The target is a bacterial PIN domain-containing protein: MSKTLALDTNILVRAVLGDKVSNLLEKYNNNCQFLTPNNCYQELERHLPQILQKRKFQSDISSQAIADLAKIVIPITEEDYLQYKNEAQRRIKVRDPNDWEVVALAMHFDCPIWTEDKDFFGIGIATWNSQNVEIYLMQ

The starting antibody Fv, numbered sequentially along each chain: VH: QVQLVQSGAEVKKPGASVKVSCKASGYSDAVLLQNWVRQAPGQGLEWMGEIILNDGYSYYDEKFQGRVTMTRDTSISTAYMELSRLRSDDTAVYYCARDEVSEETDFNYWGQGTTVTVSS VL: DIQMTQSPSFLSASVGDRVTITCRASQSIDDSLAWYQQKPEKAPKRLIYKASTLDSGVPSRFSGSGSGTEFTLTISSLQPEDFATYYCQQEYNRFLTFGQGTKLEIK

The predicted pose of the binder on its target:
């Protein structure tokens, strides 16, 4: 049975900059559906160039890295989860009002969230960080 | 315009841990690269590690790997550096520093420093 | 690890002098170099980043040049407030290495 998991932007960042998340995505890609709001890719595209201009990481990371990631972590358009906007915003009251999209996506697909952000704590949706997400993925 | 305010001086015994805080004000949609740098008495600057505050991704100089942990609490705009298993040669001033980077800007800010003294 | 070596370690000069401090990287770091000024008992202050970009509020007598492995910081006309220790820092990789510093004193 296929598992579904909604990924926050900070997981996309880790997938590009480090090895642990990318290795997990590769290992479980055939058995799991990894989804993210399209806005999370837009956010990554805004921030990653500034990070990489300022810092070099393991190997030369290119714009192709985001395109390659999008083949594994599938962007979902706002249209598909917009009906959940008001409830998602009510549940996740934080500094960044745009976090509702991951919550709404998770509601739409009835799936857990993968994030490093404690702001998702206690919103009534199962939440996994990178240290523990493999417990979910192996089930 | 941004001020980084660090926690006060600490005196520790060998083997203990210290946790230094670094608080900033305001909201920013920039990339926030928070660094920790120390300076032993009469010595130069030594980079310890960096945390990307936007997502919490951290990485450390090899010298400190296994003894240092860098974290943040976005709800109170505060970053932390914890150094464990302290030795007398960890006596230093510990600085937090931050690069705030956007498409058009690159700003650099430093905290006032936190003196940590490790003595038996 | 990218090693950063500054020269000279110590420099004595008079007000009005042109002062040059150099920084050598153990491998090419393109233009990923910053210069910092630190006065006694104070936090460092960034003067220059990307080898030659002057930070906001830094006097125009400061300039930086170089790329690859060799970089210079120049003070075109030394002022009394320029007594400090100067550090270079590479920002090429994520492990941000400082040079050992150059202490600048007035004669």
């Amino acid at each position: 049975m296929s598992k579904t998991l909604a990924l926050d932007t900070n997981i996309l960042v880790r997938a590009v900059l480090g090895d642990k998340v990318s290795n997990l995505l590769e290992k479980y890609n055939n058995n799991c559906q990894f989804l993210t709001p399209n806005n999370c890719y837009q956010e990554l595209e805004r921030h990653l160039p500034q990070i990489l201009q300022k810092r070099k990481f393991q190997s030369d990371i290119s714009s192709q890295a985001i395109a390659d990631l999008a083949k594994i972590v599938i962007p979902i358009t706002e249209e598909d989860y917009l009906q959940y906007k008001n409830e998602a915003q009510r549940r996740i009251k934080v500094r960044d009002p745009n976090d509702w999209e991951v919550v709404a996506l998770a509601m739409h697909f009835d799936c857990p969230i993968w994030t490093e952000d404690k702001d998702f704590f206690g919103i009534g949706i199962a939440t996994w960080n990178s240290q523990n997400v493999e417990i979910y993925l192996m089930q | 315009q941004v001020q980084l305010v660090q926690s006060g001086a600490e005196v520790k015994k060998p083997g203990a841990s210290v946790k230094v805080s670094c608080k900033a004000s305001g909201y920013s949609d920039a990339v926030l690269l928070q660094n920790w740098v120390r300076q032993a008495p009469g010595q130069g600057l030594e980079w310890m590690g960096e945390i990307i505050l936007n997502d919490g991704y951290s990485y450390y100089d090899e010298k400190f790997q296994g003894r240092v942990t860098m974290t943040r609490d976005t709800s109170i705009s505060t970053a932390y550096m914890e150094l464990s298993r302290l030795r007398s040669d960890d006596t230093a001033v510990y600085y937090c520093a931050r690069d705030e980077v956007s498409e058009e800007t690159d700003f650099n800010y430093w905290g006032q420093g936190t003196t940590v003294t490790v003595s038996s | 690890d990218i090693q950063m070596t500054q020269s000279p370690s110590f420099l004595s000069a008079s007000v009005g002098d042109r002062v040059t401090i150099t920084c050598r990287a153990s491998q090419s770091i393109d233009d990923s170099l910053a210069w910092y000024q630190q006065k006694p008992e104070k936090a460092p202050k960034r003067l220059i980043y990307k080898a030659s970009t002057l930070d906001s509020g830094v006097p125009s007598r400061f300039s930086g040049s170089g790329s690859g492995t060799e970089f210079t910081l120049t003070i075109s006309s030394l002022q009394p407030e320029d007594f400090a220790t100067y550090y270079c820092q590479q920002e090429y990789n994520r492990f941000l290495t400082f040079g050992q510093g150059t202490k600048l004193e007035i004669k």

All structures and effects on binding here are computed predictions, plausible but unmeasured.

Round 1. Does VH E50Y disrupt the binder's association with the target?

Prediction: Yes, association is severely disrupted. In the starting design, VH E50 in CDR-H2 forms a salt bridge with target R55. With tyrosine there, no reliable bound arrangement emerges. The likely reason is that a bulky, neutral ring cannot replace the negative charge that pairs with the arginine. The starting design remains the baseline.

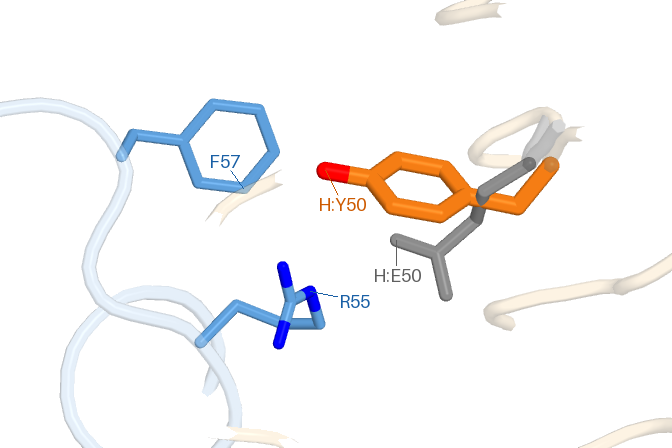
VH E50Y beside target R55 and F57, with the old side chain gray, the new one orange and target residues blue. The close-ups each come from a single predicted structure, whose polar contacts are dashed; the text follows the consensus of the predictions, so the two can differ.

Round 2. Should I expect VH D55T + VL Y49W to boost binding?

Prediction: No, expect a decline. VH D55 in CDR-H2 lies against target N10 and V13 and holds target R14 through a salt bridge and a backbone hydrogen bond. Threonine keeps only the V13 contact. Framework residue VL Y49 grazes target K54, while tryptophan finds no consistent partner. Elsewhere, VH S75 gains contact with target R95. The losses at VH 55 seem the likelier cause, though the swaps are not separated. Neither is kept.

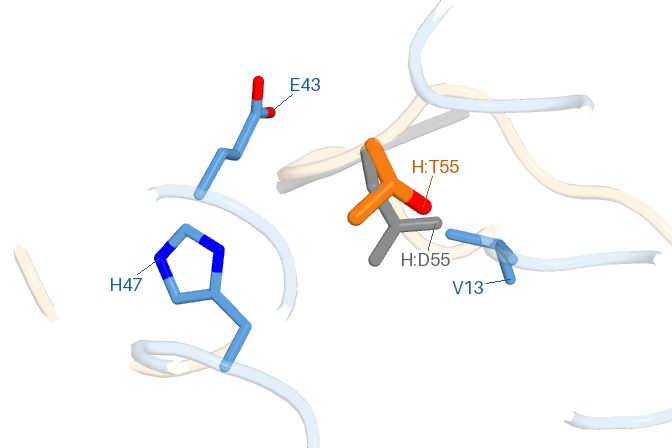
VH D55T near target V13, E43 and H47, with the old binder laid onto the new pose.

Round 3. Is VH E103D + VL N93Y an upgrade over the baseline for binding?

Prediction: Yes, it's an upgrade. VH E103 in CDR-H3 only brushes target Q50, whereas aspartate hydrogen-bonds to it. The shorter side chain may place the same acidic group at a better distance. In CDR-L3, VL 93 skims target K56 both before and after. The new bond is a plausible explanation, but the gain belongs to the pair, and both swaps enter the baseline.

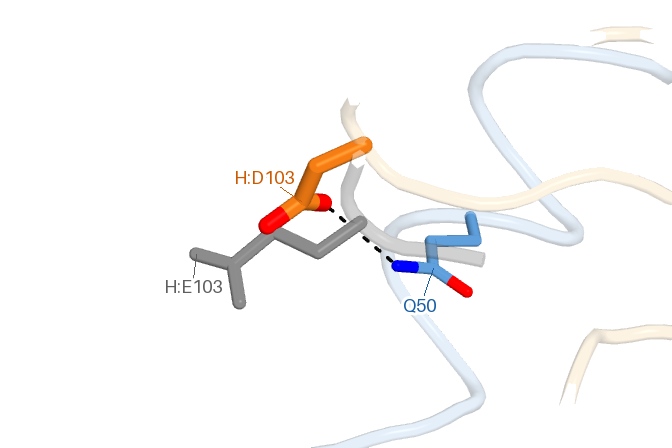
VH E103D beside target Q50.

Round 4. Would you expect VH I52V + VH S102H to help this binder engage the target?

Prediction: No, it should greatly hinder engagement. VH I52 in CDR-H2 makes a hydrophobic contact with target I51, and VH S102 in CDR-H3 hardly reaches target Q50. The variant cannot be placed on the target with confidence. Valine may leave a gap, or histidine may crowd its surroundings. The baseline stands.

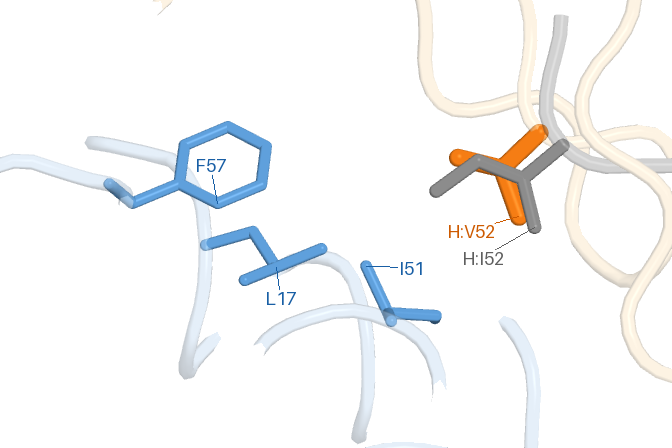
VH I52V among target L17, I51 and F57.

Round 5. Does VH D29T + VH G56I disrupt the binder's association with the target?

Prediction: Yes, association is badly disrupted. In the baseline, VH D29 in CDR-H1 lightly touches target H47, and VH G56 in CDR-H2 makes a backbone hydrogen bond to target R14. No dependable complex is modelled for the variant, so contacts cannot show whether one swap or their combination is responsible. The pair is dropped.

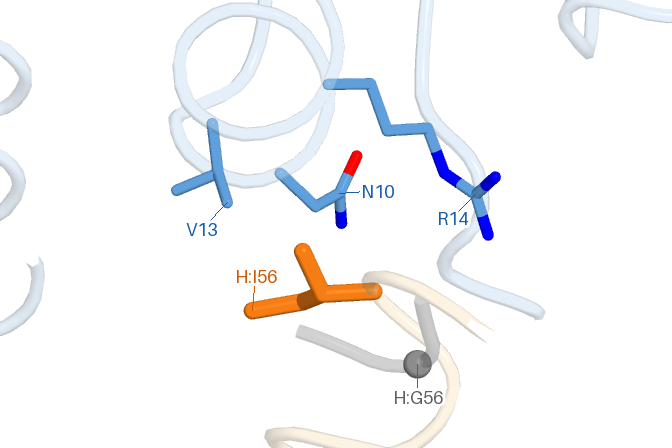
VH G56I near target N10, V13 and R14.

Round 6. Should I expect VH D55Y to boost binding?

Prediction: Yes, a boost is likely. Tyrosine preserves the contacts with target N10 and V13 and the backbone hydrogen bond to target R14. It also reaches target T9, E43 and H47, hydrogen-bonding to the latter two. A large ring with a polar tip appears to suit this partly polar, helical surface. The gain comes despite the loss of a salt bridge from VL E91 to target R55 and a hydrogen bond from VL Y92 to target K56. VH D55Y joins the baseline.

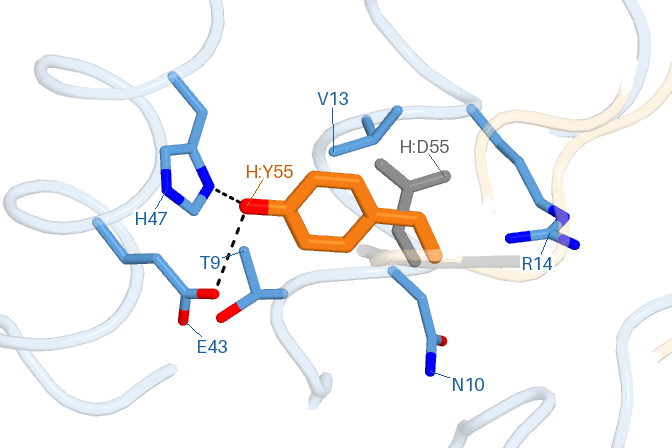
VH D55Y with target T9, N10, V13, R14, E43 and H47.

Round 7. Is VH V101P + VH D106N an upgrade over the baseline for binding?

Prediction: No, it's a steep downgrade. Both original CDR-H3 residues meet target K54, VH V101 by packing and VH D106 through a salt bridge. The variant has no convincing bound pose. Asparagine removes a charge and proline restricts the backbone, so either could spoil the site that receives the lysine. The baseline is unchanged.

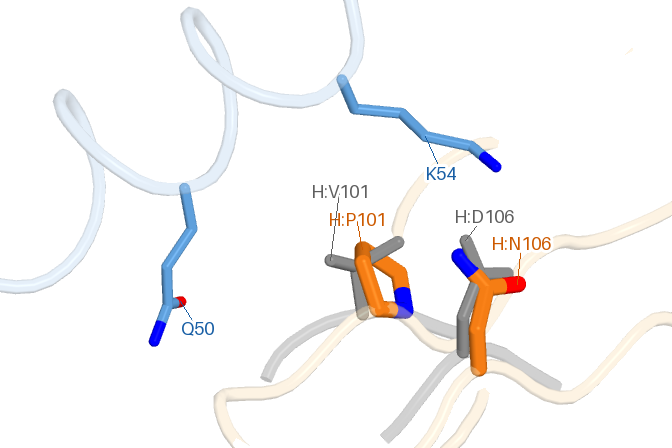
VH V101P + VH D106N near target Q50 and K54, with the variant laid onto the earlier pose.

Round 8. Would you expect VL Y92D to help this binder engage the target?

Prediction: No, engagement seems unaffected. At this CDR-L3 position, both residues rest against target K56 and share a backbone-to-backbone hydrogen bond with it. Aspartate adds a salt bridge, but its value may be offset by losing the ring or by stripping water from the charges. The baseline keeps tyrosine.

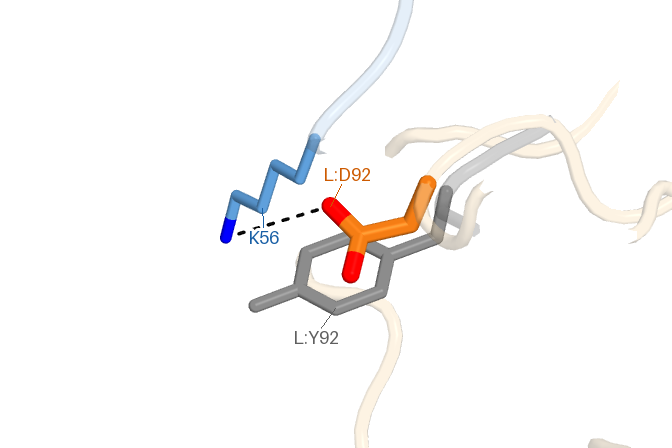
VL Y92D beside target K56.

Round 9. Does VH Y57W disrupt the binder's association with the target?

Prediction: Yes, association is weakened. Either ring at this CDR-H2 position lies against target R14 and L17. The differences appear around target K56, which loses its backbone hydrogen bond with VL Y92, gains salt bridges with VL D30 and D31, and comes near the like charge of VL K50. The larger ring may shift how the binder sits, though its own contacts do not explain the decline. The swap is discarded.

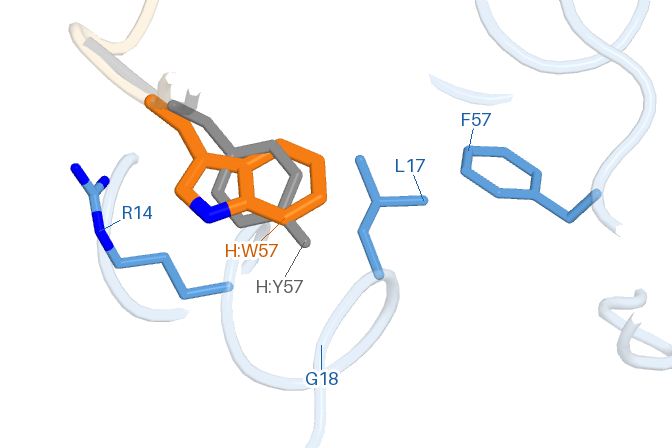
VH Y57W with target R14, L17, G18 and F57.

Round 10. Should I expect VH S102R to boost binding?

Prediction: No, expect essentially no change. Arginine, like serine, makes only glancing contact with target Q50, and neighboring VH D103 loses its hydrogen bond to that residue. This suggests that VH 102 has room for a long, flexible side chain and that the bond is not essential. Serine stays in the baseline.

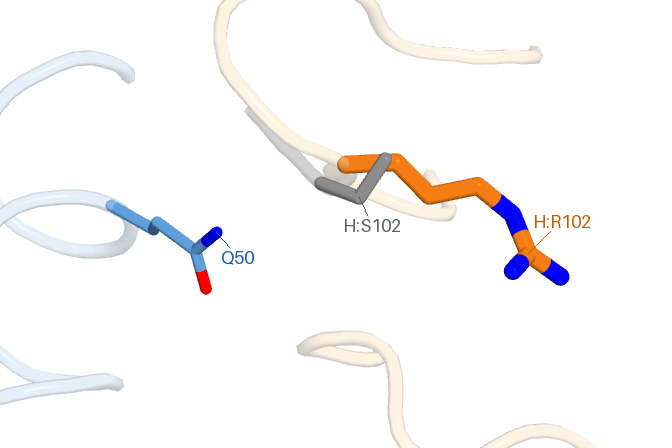
VH S102R beside target Q50.

Round 11. Is VL E91G + VL R94F an upgrade over the baseline for binding?

Prediction: No, it's a major downgrade. In the baseline's CDR-L3, VL E91 forms a salt bridge with target K54 and VL R94 leans on target F57. The variant's placement is too uncertain to read new contacts. Glycine removes a partner for the lysine and may loosen the loop, but the new phenylalanine could also contribute. Neither swap is carried forward.

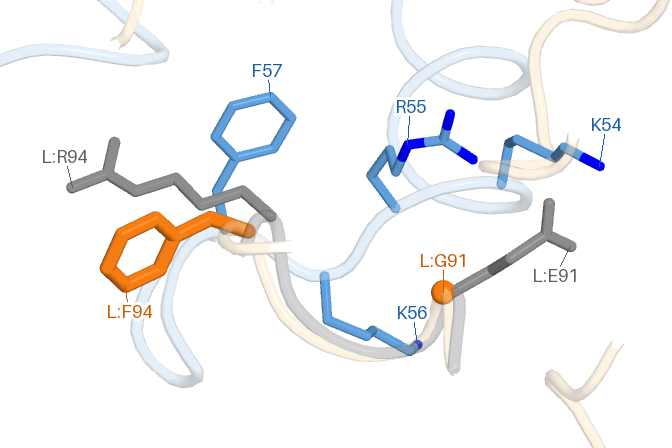
VL E91G + VL R94F near target K54, R55, K56 and F57, with the variant laid onto the earlier pose.

Round 12. Would you expect VH N35Q + VH Y55T to help this binder engage the target?

Prediction: No, it should hinder engagement severely. VH 35 in CDR-H1 has only marginal contact with target R55 in either form. At VH 55, threonine retains just target V13, giving up the tyrosine's other packing and its hydrogen bonds. New contacts from VH Y57 and VL Y93 to target F57 do not compensate. As in round 2, threonine seems a poor fit for this surface, although it is never tested alone. The baseline holds.

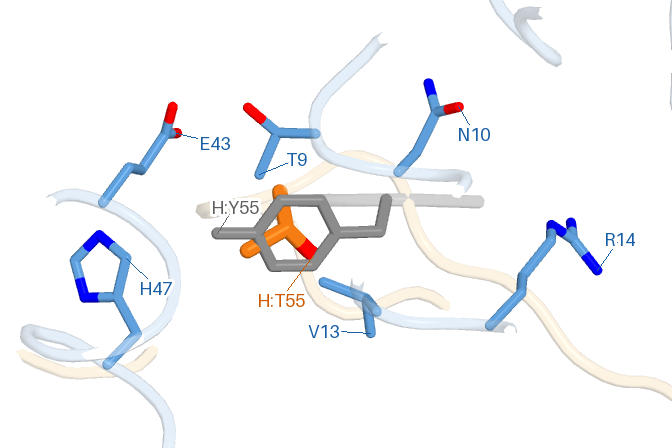
VH Y55T with target T9, N10, V13, R14, E43 and H47.

Round 13. Does VH V31H + VH D106K disrupt the binder's association with the target?

Prediction: Yes, association is heavily disrupted. VH V31 in CDR-H1 nestles against target H47, Q50 and I51, while VH D106 pairs with target K54. No trustworthy pose is found after the swaps. The introduced lysine would probably repel target K54, and histidine may fit poorly in the valine's place. Both swaps are set aside.

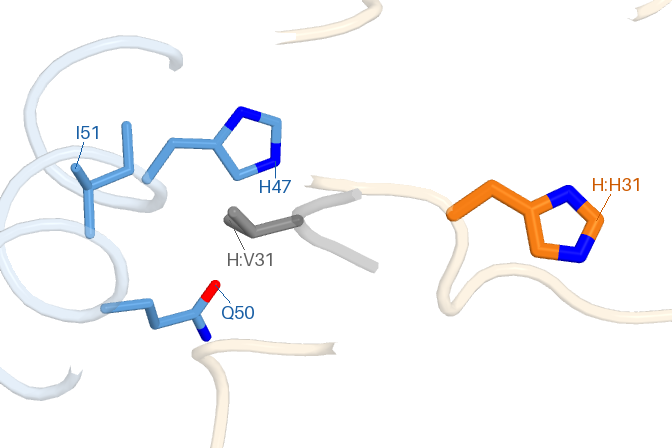
VH V31H near target H47, Q50 and I51, with the variant laid onto the earlier pose.

Round 14. Should I expect VH G56I + VH Y57F to boost binding?

Prediction: Yes, a boost is likely. VH I56 keeps the backbone hydrogen bond to target R14 and adds packing against target E116 and D117. VH F57, lacking the tyrosine hydroxyl, still meets target R14 and L17 and now also touches the target's own F57. Elsewhere, VH Y55 reaches target I51, and framework residue VH R72 forms a salt bridge with target D117. Broader packing plausibly explains the gain, though neither swap can claim it alone. VH G56I also appeared in round 5, so that decline probably reflects its partner swap or the different surrounding sequence. Both swaps are kept.

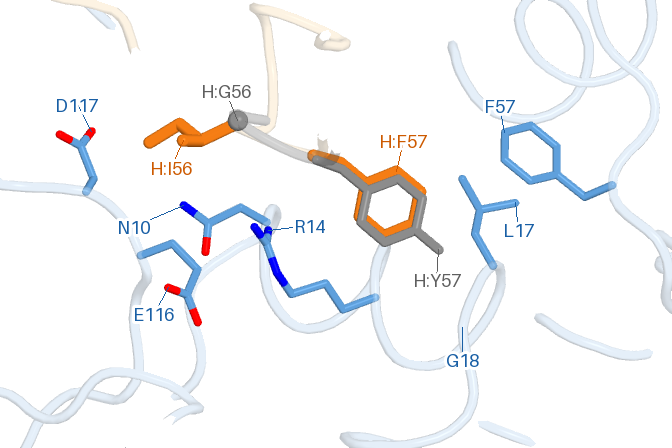
VH G56I + VH Y57F with target N10, R14, L17, G18, F57, E116 and D117.

The best design carries VH D55Y + VH G56I + VH Y57F + VH E103D + VL N93Y and is predicted to bind far better than the start: VH: QVQLVQSGAEVKKPGASVKVSCKASGYSDAVLLQNWVRQAPGQGLEWMGEIILNYIFSYYDEKFQGRVTMTRDTSISTAYMELSRLRSDDTAVYYCARDEVSDETDFNYWGQGTTVTVSS VL: DIQMTQSPSFLSASVGDRVTITCRASQSIDDSLAWYQQKPEKAPKRLIYKASTLDSGVPSRFSGSGSGTEFTLTISSLQPEDFATYYCQQEYYRFLTFGQGTKLEIK

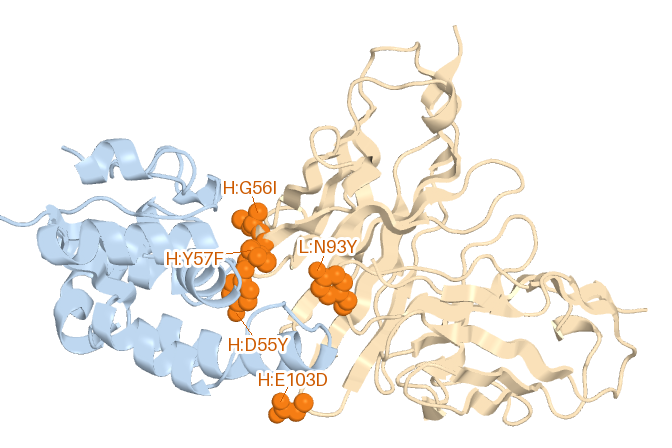
The whole final complex, with the target pale blue, the binder pale orange and side chains that differ from the start as orange spheres.

For this target, the predictions favor a binder that surrounds target K54 and R55 with acidic side chains, here VH E50, D99 and D106 and VL E91. Nonpolar VH L33, VH V101 and VL L96 pack around the same pair, while VH V31 and I52 cover target I51. VL 92 and 94 hold target K56 through backbone hydrogen bonds, and an added acid at VL 92 brings no clear predicted benefit.

In CDR-H2, they favor tyrosine at VH 55 for both packing and hydrogen bonding, the only gain traced to a single swap. Beside it, they prefer isoleucine at VH 56 together with phenylalanine at VH 57. Aspartate at VH 103 and tyrosine at VL 93, which finally meet target Q50 and Q58 respectively, are likewise favored as a pair.

The predictions argue against tyrosine at VH 50 and tryptophan at VH 57. Less certainly, because those swaps came in pairs, they also discourage threonine at VH 55 and removing or reversing the negative charges around target K54.